A tyrosine, set in a loop just beyond a strand ending in proline, marked this site on the archaeal UPF0201 protein DRN28_05690, against which a nanobody was designed.

Target sequence: MKGRVEIRVPLYPTESEEKVREAVLRIFPDAELRCEGEMLLGEAEELDTFLDIIKRHRIRDSAREFLLRRKSSGEYIFELNKQVATVGVVNFVEEQQPLGSILVILRPESDEEFIKRLTPTFEESEGEE

Starting nanobody: QVQLQESGGGLVQAGGSLTLSCAVSGLVSGLKATGWFRQAPGKEREFVAAIRWSGGSTYYTDSVKGRFTISRDNAKNTVFLQMNSLKPEDTAVYYCAASAWDEVGFLSRPNFYIYWGQGTQVTVSS

This is the structural model for those sequences.
Amino acid sequence: MKGRVEIRVPLYPTESEEKVREAVLRIFPDAELRCEGEMLLGEAEELDTFLDIIKRHRIRDSAREFLLRRKSSGEYIFELNKQVATVGVVNFVEEQQPLGSILVILRPESDEEFIKRLTPTFEESEGEE
Amino acid sequence: QVQLQESGGGLVQAGGSLTLSCAVSGLVSGLKATGWFRQAPGKEREFVAAIRWSGGSTYYTDSVKGRFTISRDNAKNTVFLQMNSLKPEDTAVYYCAASAWDEVGFLSRPNFYIYWGQGTQVTVSS
């Protein structure tokens, strides 16, 4: 699945740029990232890894509900936990984190297919969070 | 999408006052901060002021403290920059910007802001 993804991550003095870059790439492997000042900035197009992580970790229901609250005109704005992203975990955050967060601005090519990928079938609903 | 519309710019004599407005529309529920930046010809865009939407905390660059006041009307999603005691050095294009973050240590960074207005010219004559 394709889309437009914009990524922004603060880089604190105590952080490794390479580790923060790796955390982003574990969720958006096609991201092209550059460091500008104290920020890591990126663009990506592939949504499959992000969606597959959510499915494998059985959080499609909570992810869908969270993202729908942050939708306007097919655009989603959300923050991901930077620390757990280093091990390939998608965790949506609402509160300020000590080292900031991964800010994501996501516009799927097809909003309908995006939401469908976040919707378990009836048989799959057991074990979803 | 978020759209920002600045207004209130113009020509003013040194020592005068102006009020800039920034109307924020669209996906506003995801936004947490609004800032003002300015850019004089041949210079980099610089931070002026920011306001956090939660709690209303305000932040200013040193050169405008005591002269400029940022405020927000939550009901209208409009942010204001009251500029008093204007100097020729305040001449610039003023940009409104919005962010989905409100991290205090980053409010002065242009790359912290996701959405930008088109700018409004402020000219302070001597």
């Amino acid at each position: 699945m394709k889309g437009r993804v914009e990524i922004r991550v603060p880089l604190y003095p105590t952080e490794s740029e390479e580790k923060v870059r790796e955390a982003v790439l574990r969720i958006f492997p096609d991201a092209e990232l550059r460091c500008e000042g104290e920020m890591l900035l990126g663009e990506a197009e592939e949504l499959d890894t992000f969606l597959d992580i959510i499915k494998r970790h059985r959080i499609r229901d909570s992810a869908r509900e969270f993202l729908l609250r942050r939708k306007s005109s097919g655009e989603y704005i959300f923050e991901l936990n930077k620390q757990v992203a280093t091990v390939g975990v998608v965790n949506f955050v609402e509160e300020q984190q000590p080292l900031g967060s991964i800010l994501v601005i996501l516009r799927p090519e097809s909003d309908e297919e995006f939401i469908k990928r976040l919707t378990p079938t009836f048989e799959e609903s057991e074990g979803e969070e | 999408q978020v759209q920002l519309q600045e207004s209130g710019g113009g020509l003013v004599q040194a020592g005068g006052s102006l009020t800039l407005s920034c109307a924020v529309s669209g996906l506003v529920s995801g936004l947490k901060a609004t800032g003002w930046f300015r850019q004089a010809p041949g210079k980099e865009r610089e931070f002026v002021a920011a306001i956090r939407w939660s709690g209303g905390s305000t932040y200013y660059t040193d050169s405008v403290k005591g002269r400029f006041t940022i405020s927000r009307d939550n009901a209208k999603n409009t942010v204001f920059l009251q500029m008093n005691s204007l100097k020729p050095e305040d001449t610039a294009v003023y940009y409104c910007a919005a962010s989905a973050w409100d991290e205090v240590g980053f409010l002065s960074r242009p790359n912290f802001y996701i959405y930008w207005g088109q700018g409004t010219q402020v000219t302070v004559s001597s």

All structures and changes in binding described here were computed, not measured. Numbering runs sequentially along each chain, without an antibody scheme. Each round altered the best nanobody so far, called the parent, and was compared with it.

CDR3 supplied most of the starting interface. Binder W101 lay against target R8, P10, M39, E79 and L103, hydrogen-bonding to E79 and S101, while binder F106 covered target P10, Y12 and M39. In CDR1, K32 formed a salt bridge with target E79.

Round 1 combined R52->K in CDR2 with F106->I in CDR3, and predicted binding was reduced. Binder R52 had only grazed target Q96, so removing the ring from target P10, Y12 and M39 was the likelier cause. The variant could not be placed reliably on the target and was dropped.

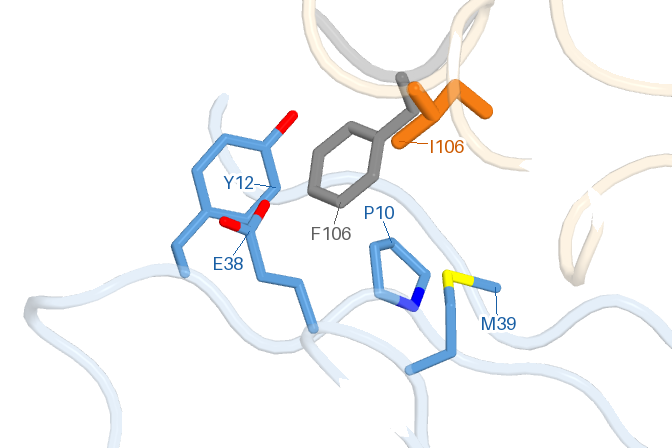
F106->I overlaid on the parent's pose, with the old side chain gray, the new one orange and target P10, Y12 and M39 blue. Only one of the repeated predictions is pictured each time, with dashes for its possible hydrogen bonds; the discussion ignores those that don't recur across predictions.

In round 2, R52->I and the CDR3 substitutions R109->N and N111->W were predicted to stabilize the complex. Binder position 109 traded a salt bridge with target E38 for a hydrogen bond to the E36 backbone and contact with M39. Binder W111 kept the backbone bond to target R8 and the contact with L41, and rested against E36 instead of hydrogen-bonding to it. Binder I52 made no lasting contact. Broader packing may explain the gain, and all three were carried forward.

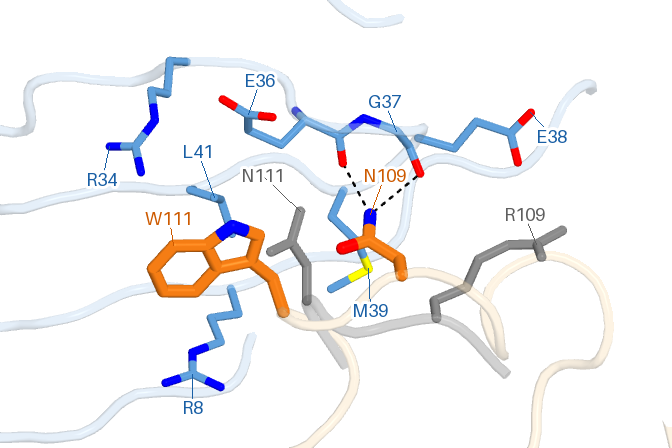
N111->W and R109->N beside target R8, E36, E38, M39 and L41.

Round 3 tried K32->S with F106->Y and left predicted binding essentially unchanged. Binder K32 by now only brushed target Q96, as did serine. The tyrosine kept a ring against target P10, Y12 and E38 and hydrogen-bonded to the L11 backbone, perhaps offsetting bonds lost elsewhere to target E79 and Y12. The parent was retained.

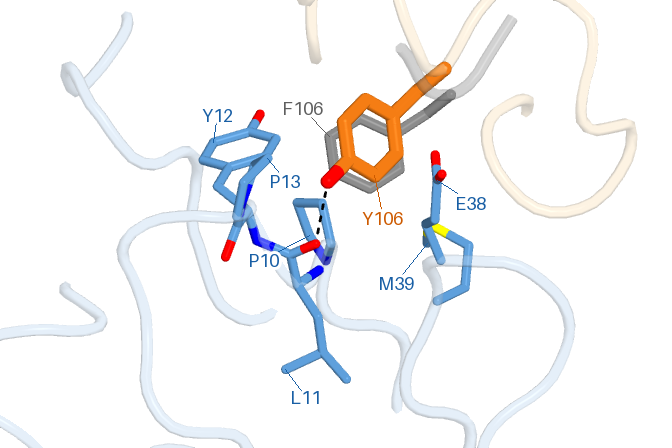
F106->Y with target P10, L11, Y12 and E38.

Round 4, E103->I in CDR3 with N109->R, was computed to be strongly unfavorable and gave no dependable pose. Binder E103 had hydrogen-bonded to target Y12 and Q96, which an isoleucine side chain cannot do. Since the starting design had accommodated R109, suspicion fell mainly on the isoleucine.

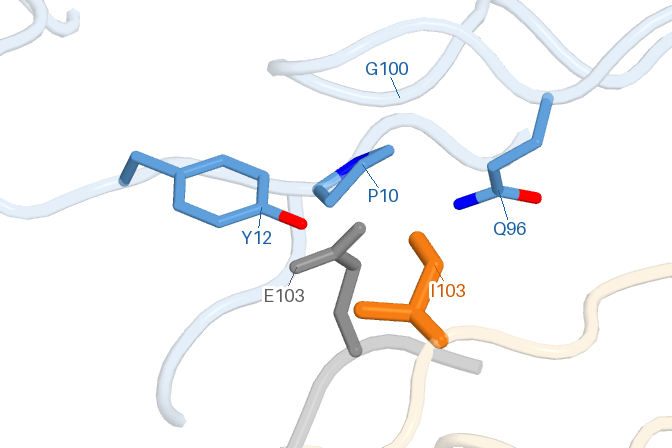
E103->I near target P10, Y12 and Q96.

Round 5 introduced F106->S, N109->Y and F112->N, all in CDR3, and predicted binding was greatly reduced. Serine probably could not replace the ring spanning target P10, L11, Y12, E38 and M39. However, binder N109 had bonded to target E36 and binder F112 had skimmed target M39, and without a reliable structure the effects were inseparable.

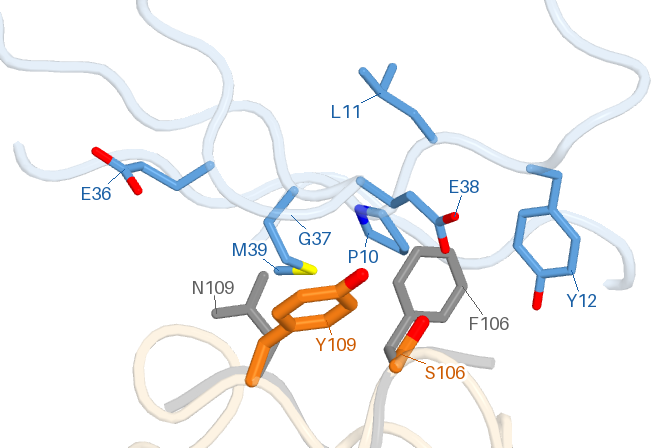
F106->S and N109->Y overlaid on the parent's pose, with target P10, Y12, E36 and M39.

The CDR3 substitutions of round 6, W101->P, F106->N and Y115->F, were predicted to destabilize the complex severely. The new pose was uncertain, but losing both rings around target P10 and M39 seemed more serious than removing a hydroxyl from binder Y115, which had lain on target I77.

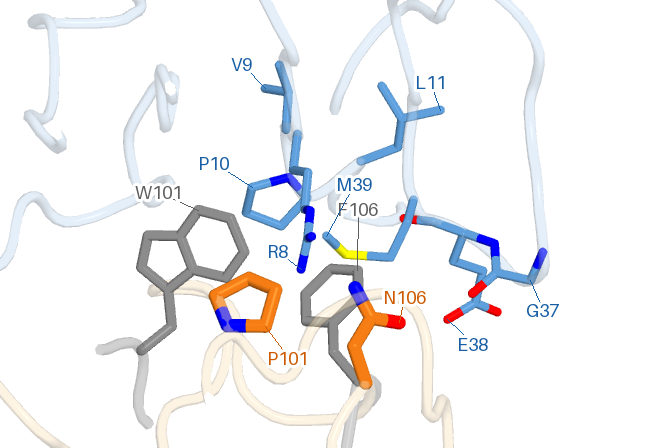
W101->P and F106->N overlaid on the parent's pose, with target R8, P10 and M39.

Round 7 paired G105->R with F106->R in CDR3 and was computed to be unfavorable. Binder G105 had been just within reach of target E38, but no convincing pose emerged for the arginines. Their charged, flexible chains probably suited the largely nonpolar patch beneath binder F106 poorly.

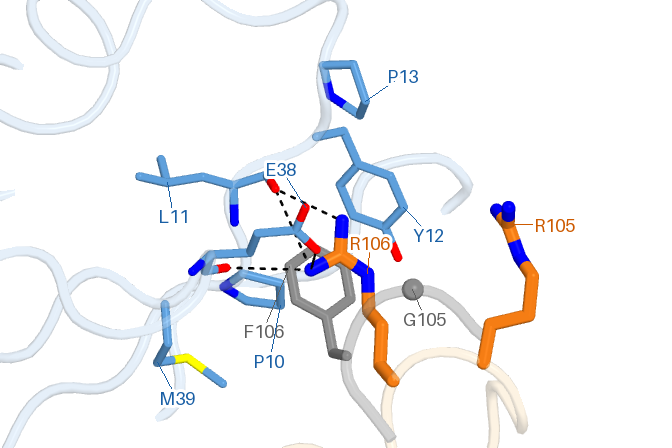
F106->R and G105->R near target P10, Y12, E38 and M39.

With A100->R alone in round 8, predicted binding was improved. This CDR3 alanine had scarcely reached target E79, whereas arginine formed a salt bridge with it, apparently outweighing repulsion from nearby target R70. This variant replaced the round 2 design as parent.

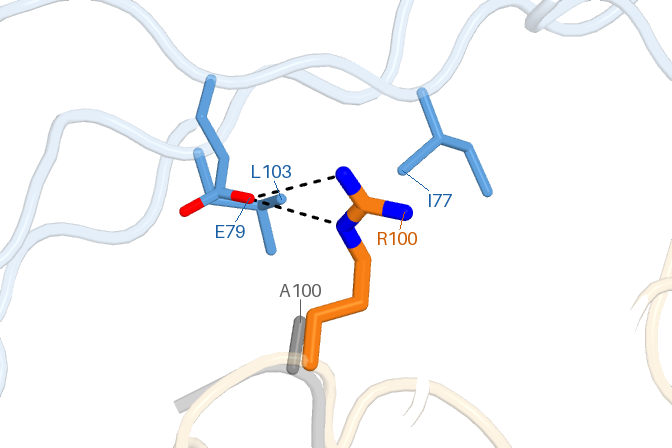
A100->R with target I77, E79 and L103.

Round 9 brought G105->R and N109->W, which sharply reduced predicted binding. Binder N109 had hydrogen-bonded to target E38 and the E36 backbone, with binder G105 also near E38. Two bulky replacements may have crowded this turn of the target, though the model was too uncertain to show it.

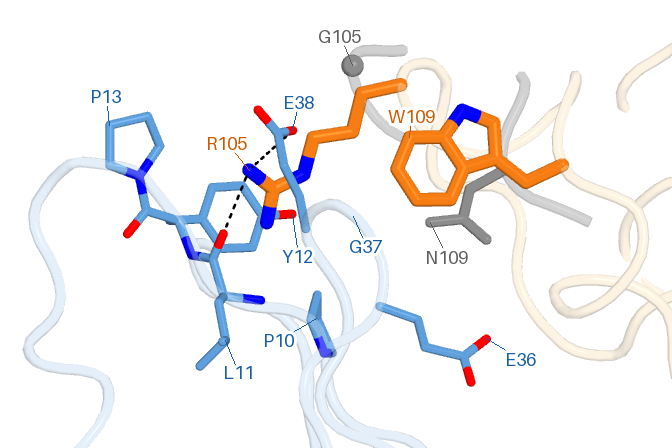
N109->W and G105->R beside target Y12, E36, G37 and E38.

In round 10, W101->I by itself was computed to be highly unfavorable. The tryptophan had covered target P10, M39 and L103 while hydrogen-bonding to E79 and S101. Isoleucine yielded no trustworthy pose, suggesting that hydrophobicity alone could not replace the broad indole ring and its NH donor.

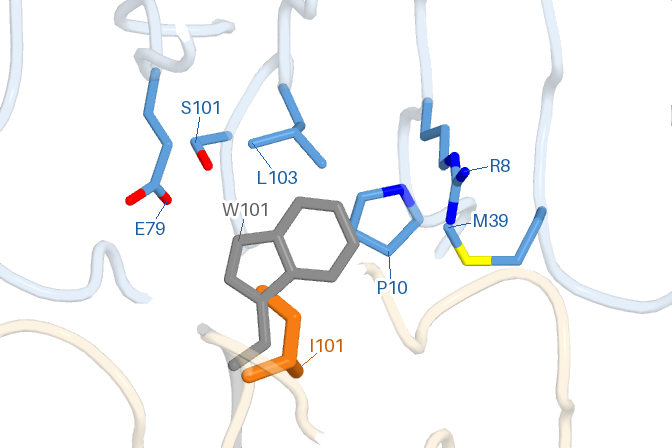
W101->I overlaid on the parent's pose, among target P10, M39, E79, S101 and L103.

Round 11, W101->D with Y115->W, was predicted to destabilize the complex greatly, and its geometry remained unresolved. Binder Y115 had only lightly touched target I77. The likelier problem was aspartate, which removed the indole and would put negative charge near target E79.

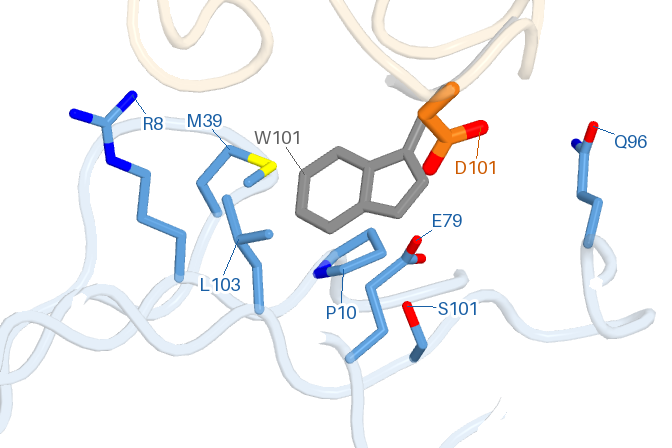
W101->D overlaid on the parent's pose, among target R8, P10, M39, E79 and L103.

Round 12 joined K32->R to E103->N and was computed to be favorable. Where lysine had brushed target Q96, arginine lay against it and hydrogen-bonded to the E94 backbone. Binder position 103 stayed against target Y12 and now bonded to it instead of Q96, while binder D102 gained contact with Q96. Both substitutions entered the parent.

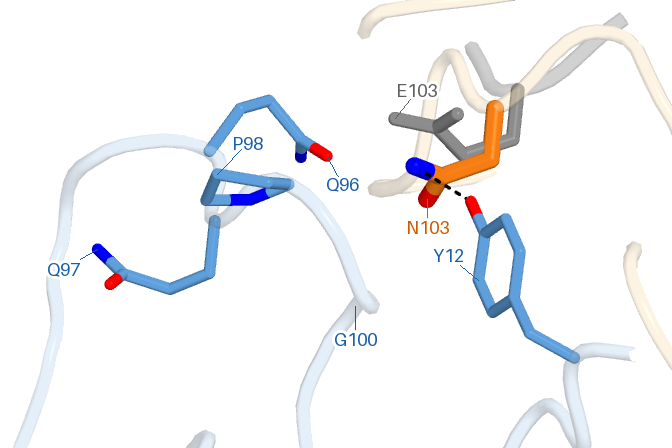
E103->N with target Y12, Q96, Q97 and P98.

R32->T, the sole substitution of round 13, greatly reduced predicted binding. Threonine lost the bond to target E94 and hardly reached Q96, and binder Q1, D102 and F106 each lost a contact. Arginine's reach apparently mattered. Serine had probably been tolerated in round 3 because the lysine it replaced was contributing little.

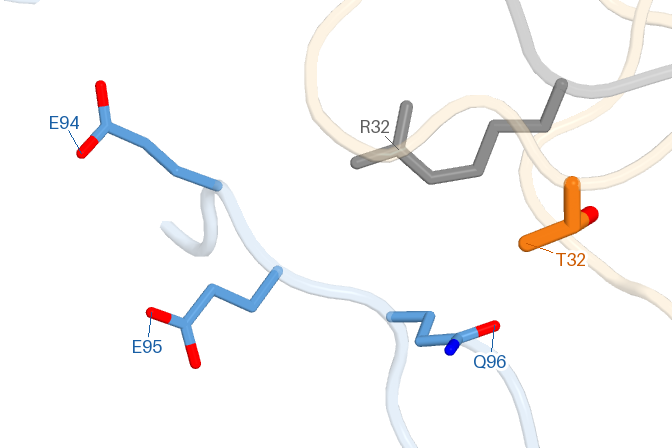
R32->T beside target E94, E95 and Q96.

In round 14, R100->L and G105->P were predicted to stabilize the complex greatly. Leucine only skimmed target I77, E79, Q96 and L103, giving up the E79 salt bridge but removing a positive charge near R70. Binder R32 now paired with target E79, although binder W101 lost its bond there. Proline settled against target Y12 and may have stiffened CDR3, whose N103 gained bonds to the backbone of target Q97 and P98. Both substitutions were kept, their separate contributions unknown.

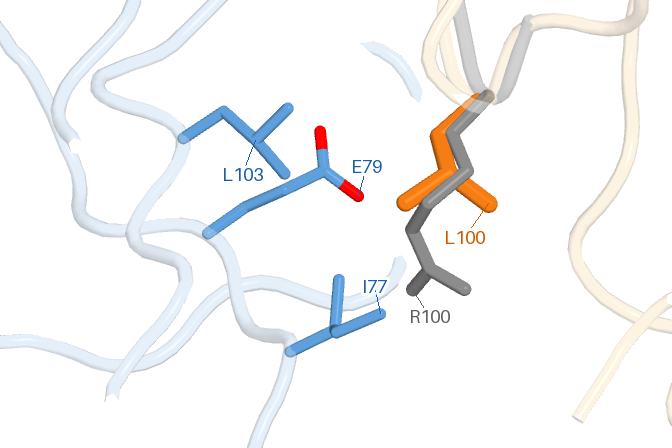
R100->L with target I77, E79 and L103.

Round 15 made N103->T and Y113->F in CDR3, a pair computed to be strongly unfavorable. Threonine kept the hydrogen bond to target Y12 but lost those to Q96, Q97 and P98. Binder R32 also lost its salt bridge, and binder P105 its contact with target Y12. Because binder F113 preserved the backbone bond to target R8, threonine was the more plausible cause, and the parent stood.

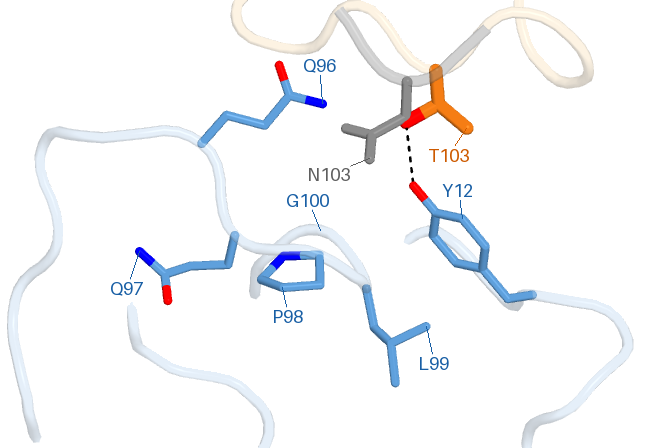
N103->T near target Y12, Q96, Q97 and P98.

The best design was therefore that of round 14, carrying K32->R, R52->I, A100->L, E103->N, G105->P, R109->N and N111->W. Its interface was modelled with confidence, and predicted binding was greatly improved over the start.

Final nanobody: QVQLQESGGGLVQAGGSLTLSCAVSGLVSGLRATGWFRQAPGKEREFVAAIIWSGGSTYYTDSVKGRFTISRDNAKNTVFLQMNSLKPEDTAVYYCAASLWDNVPFLSNPWFYIYWGQGTQVTVSS

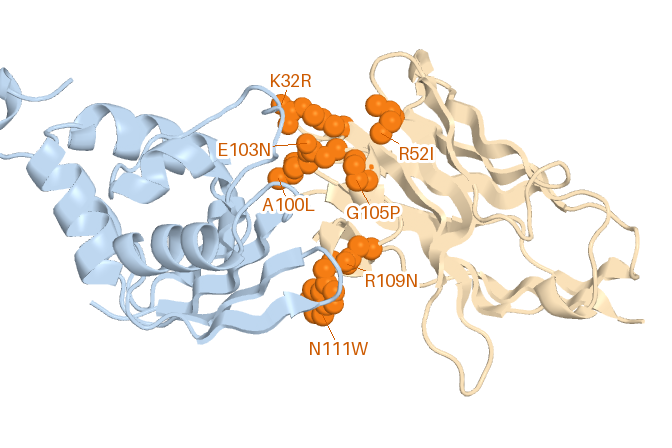
The final complex, with the target pale blue, the binder pale orange and side chains that differ from the start as orange spheres.

Overall, the predictions favored an aromatic core over target P10, Y12, M39 and L103, made of tryptophan at binder position 101 and phenylalanine, or perhaps tyrosine, at 106. Around it they favored well-placed polar groups: binder R32 reaching target E79 and E94, binder N103 linking target Y12 to the Q96–P98 loop, and binder N109 bonding to target E36 and E38. Binder W111 and P105 added packing, the backbone at binder 111 and 113 held target R8, and uncharged leucine served at binder 100 when R32 paired with target E79.

The predictions disfavored replacing binder W101 or shortening R32 to threonine, each tested in isolation. On the less direct evidence of combined substitutions, they also argued against a nonaromatic residue at binder 106, a β-branched one at 103, arginine at 105 and bulky side chains at 109.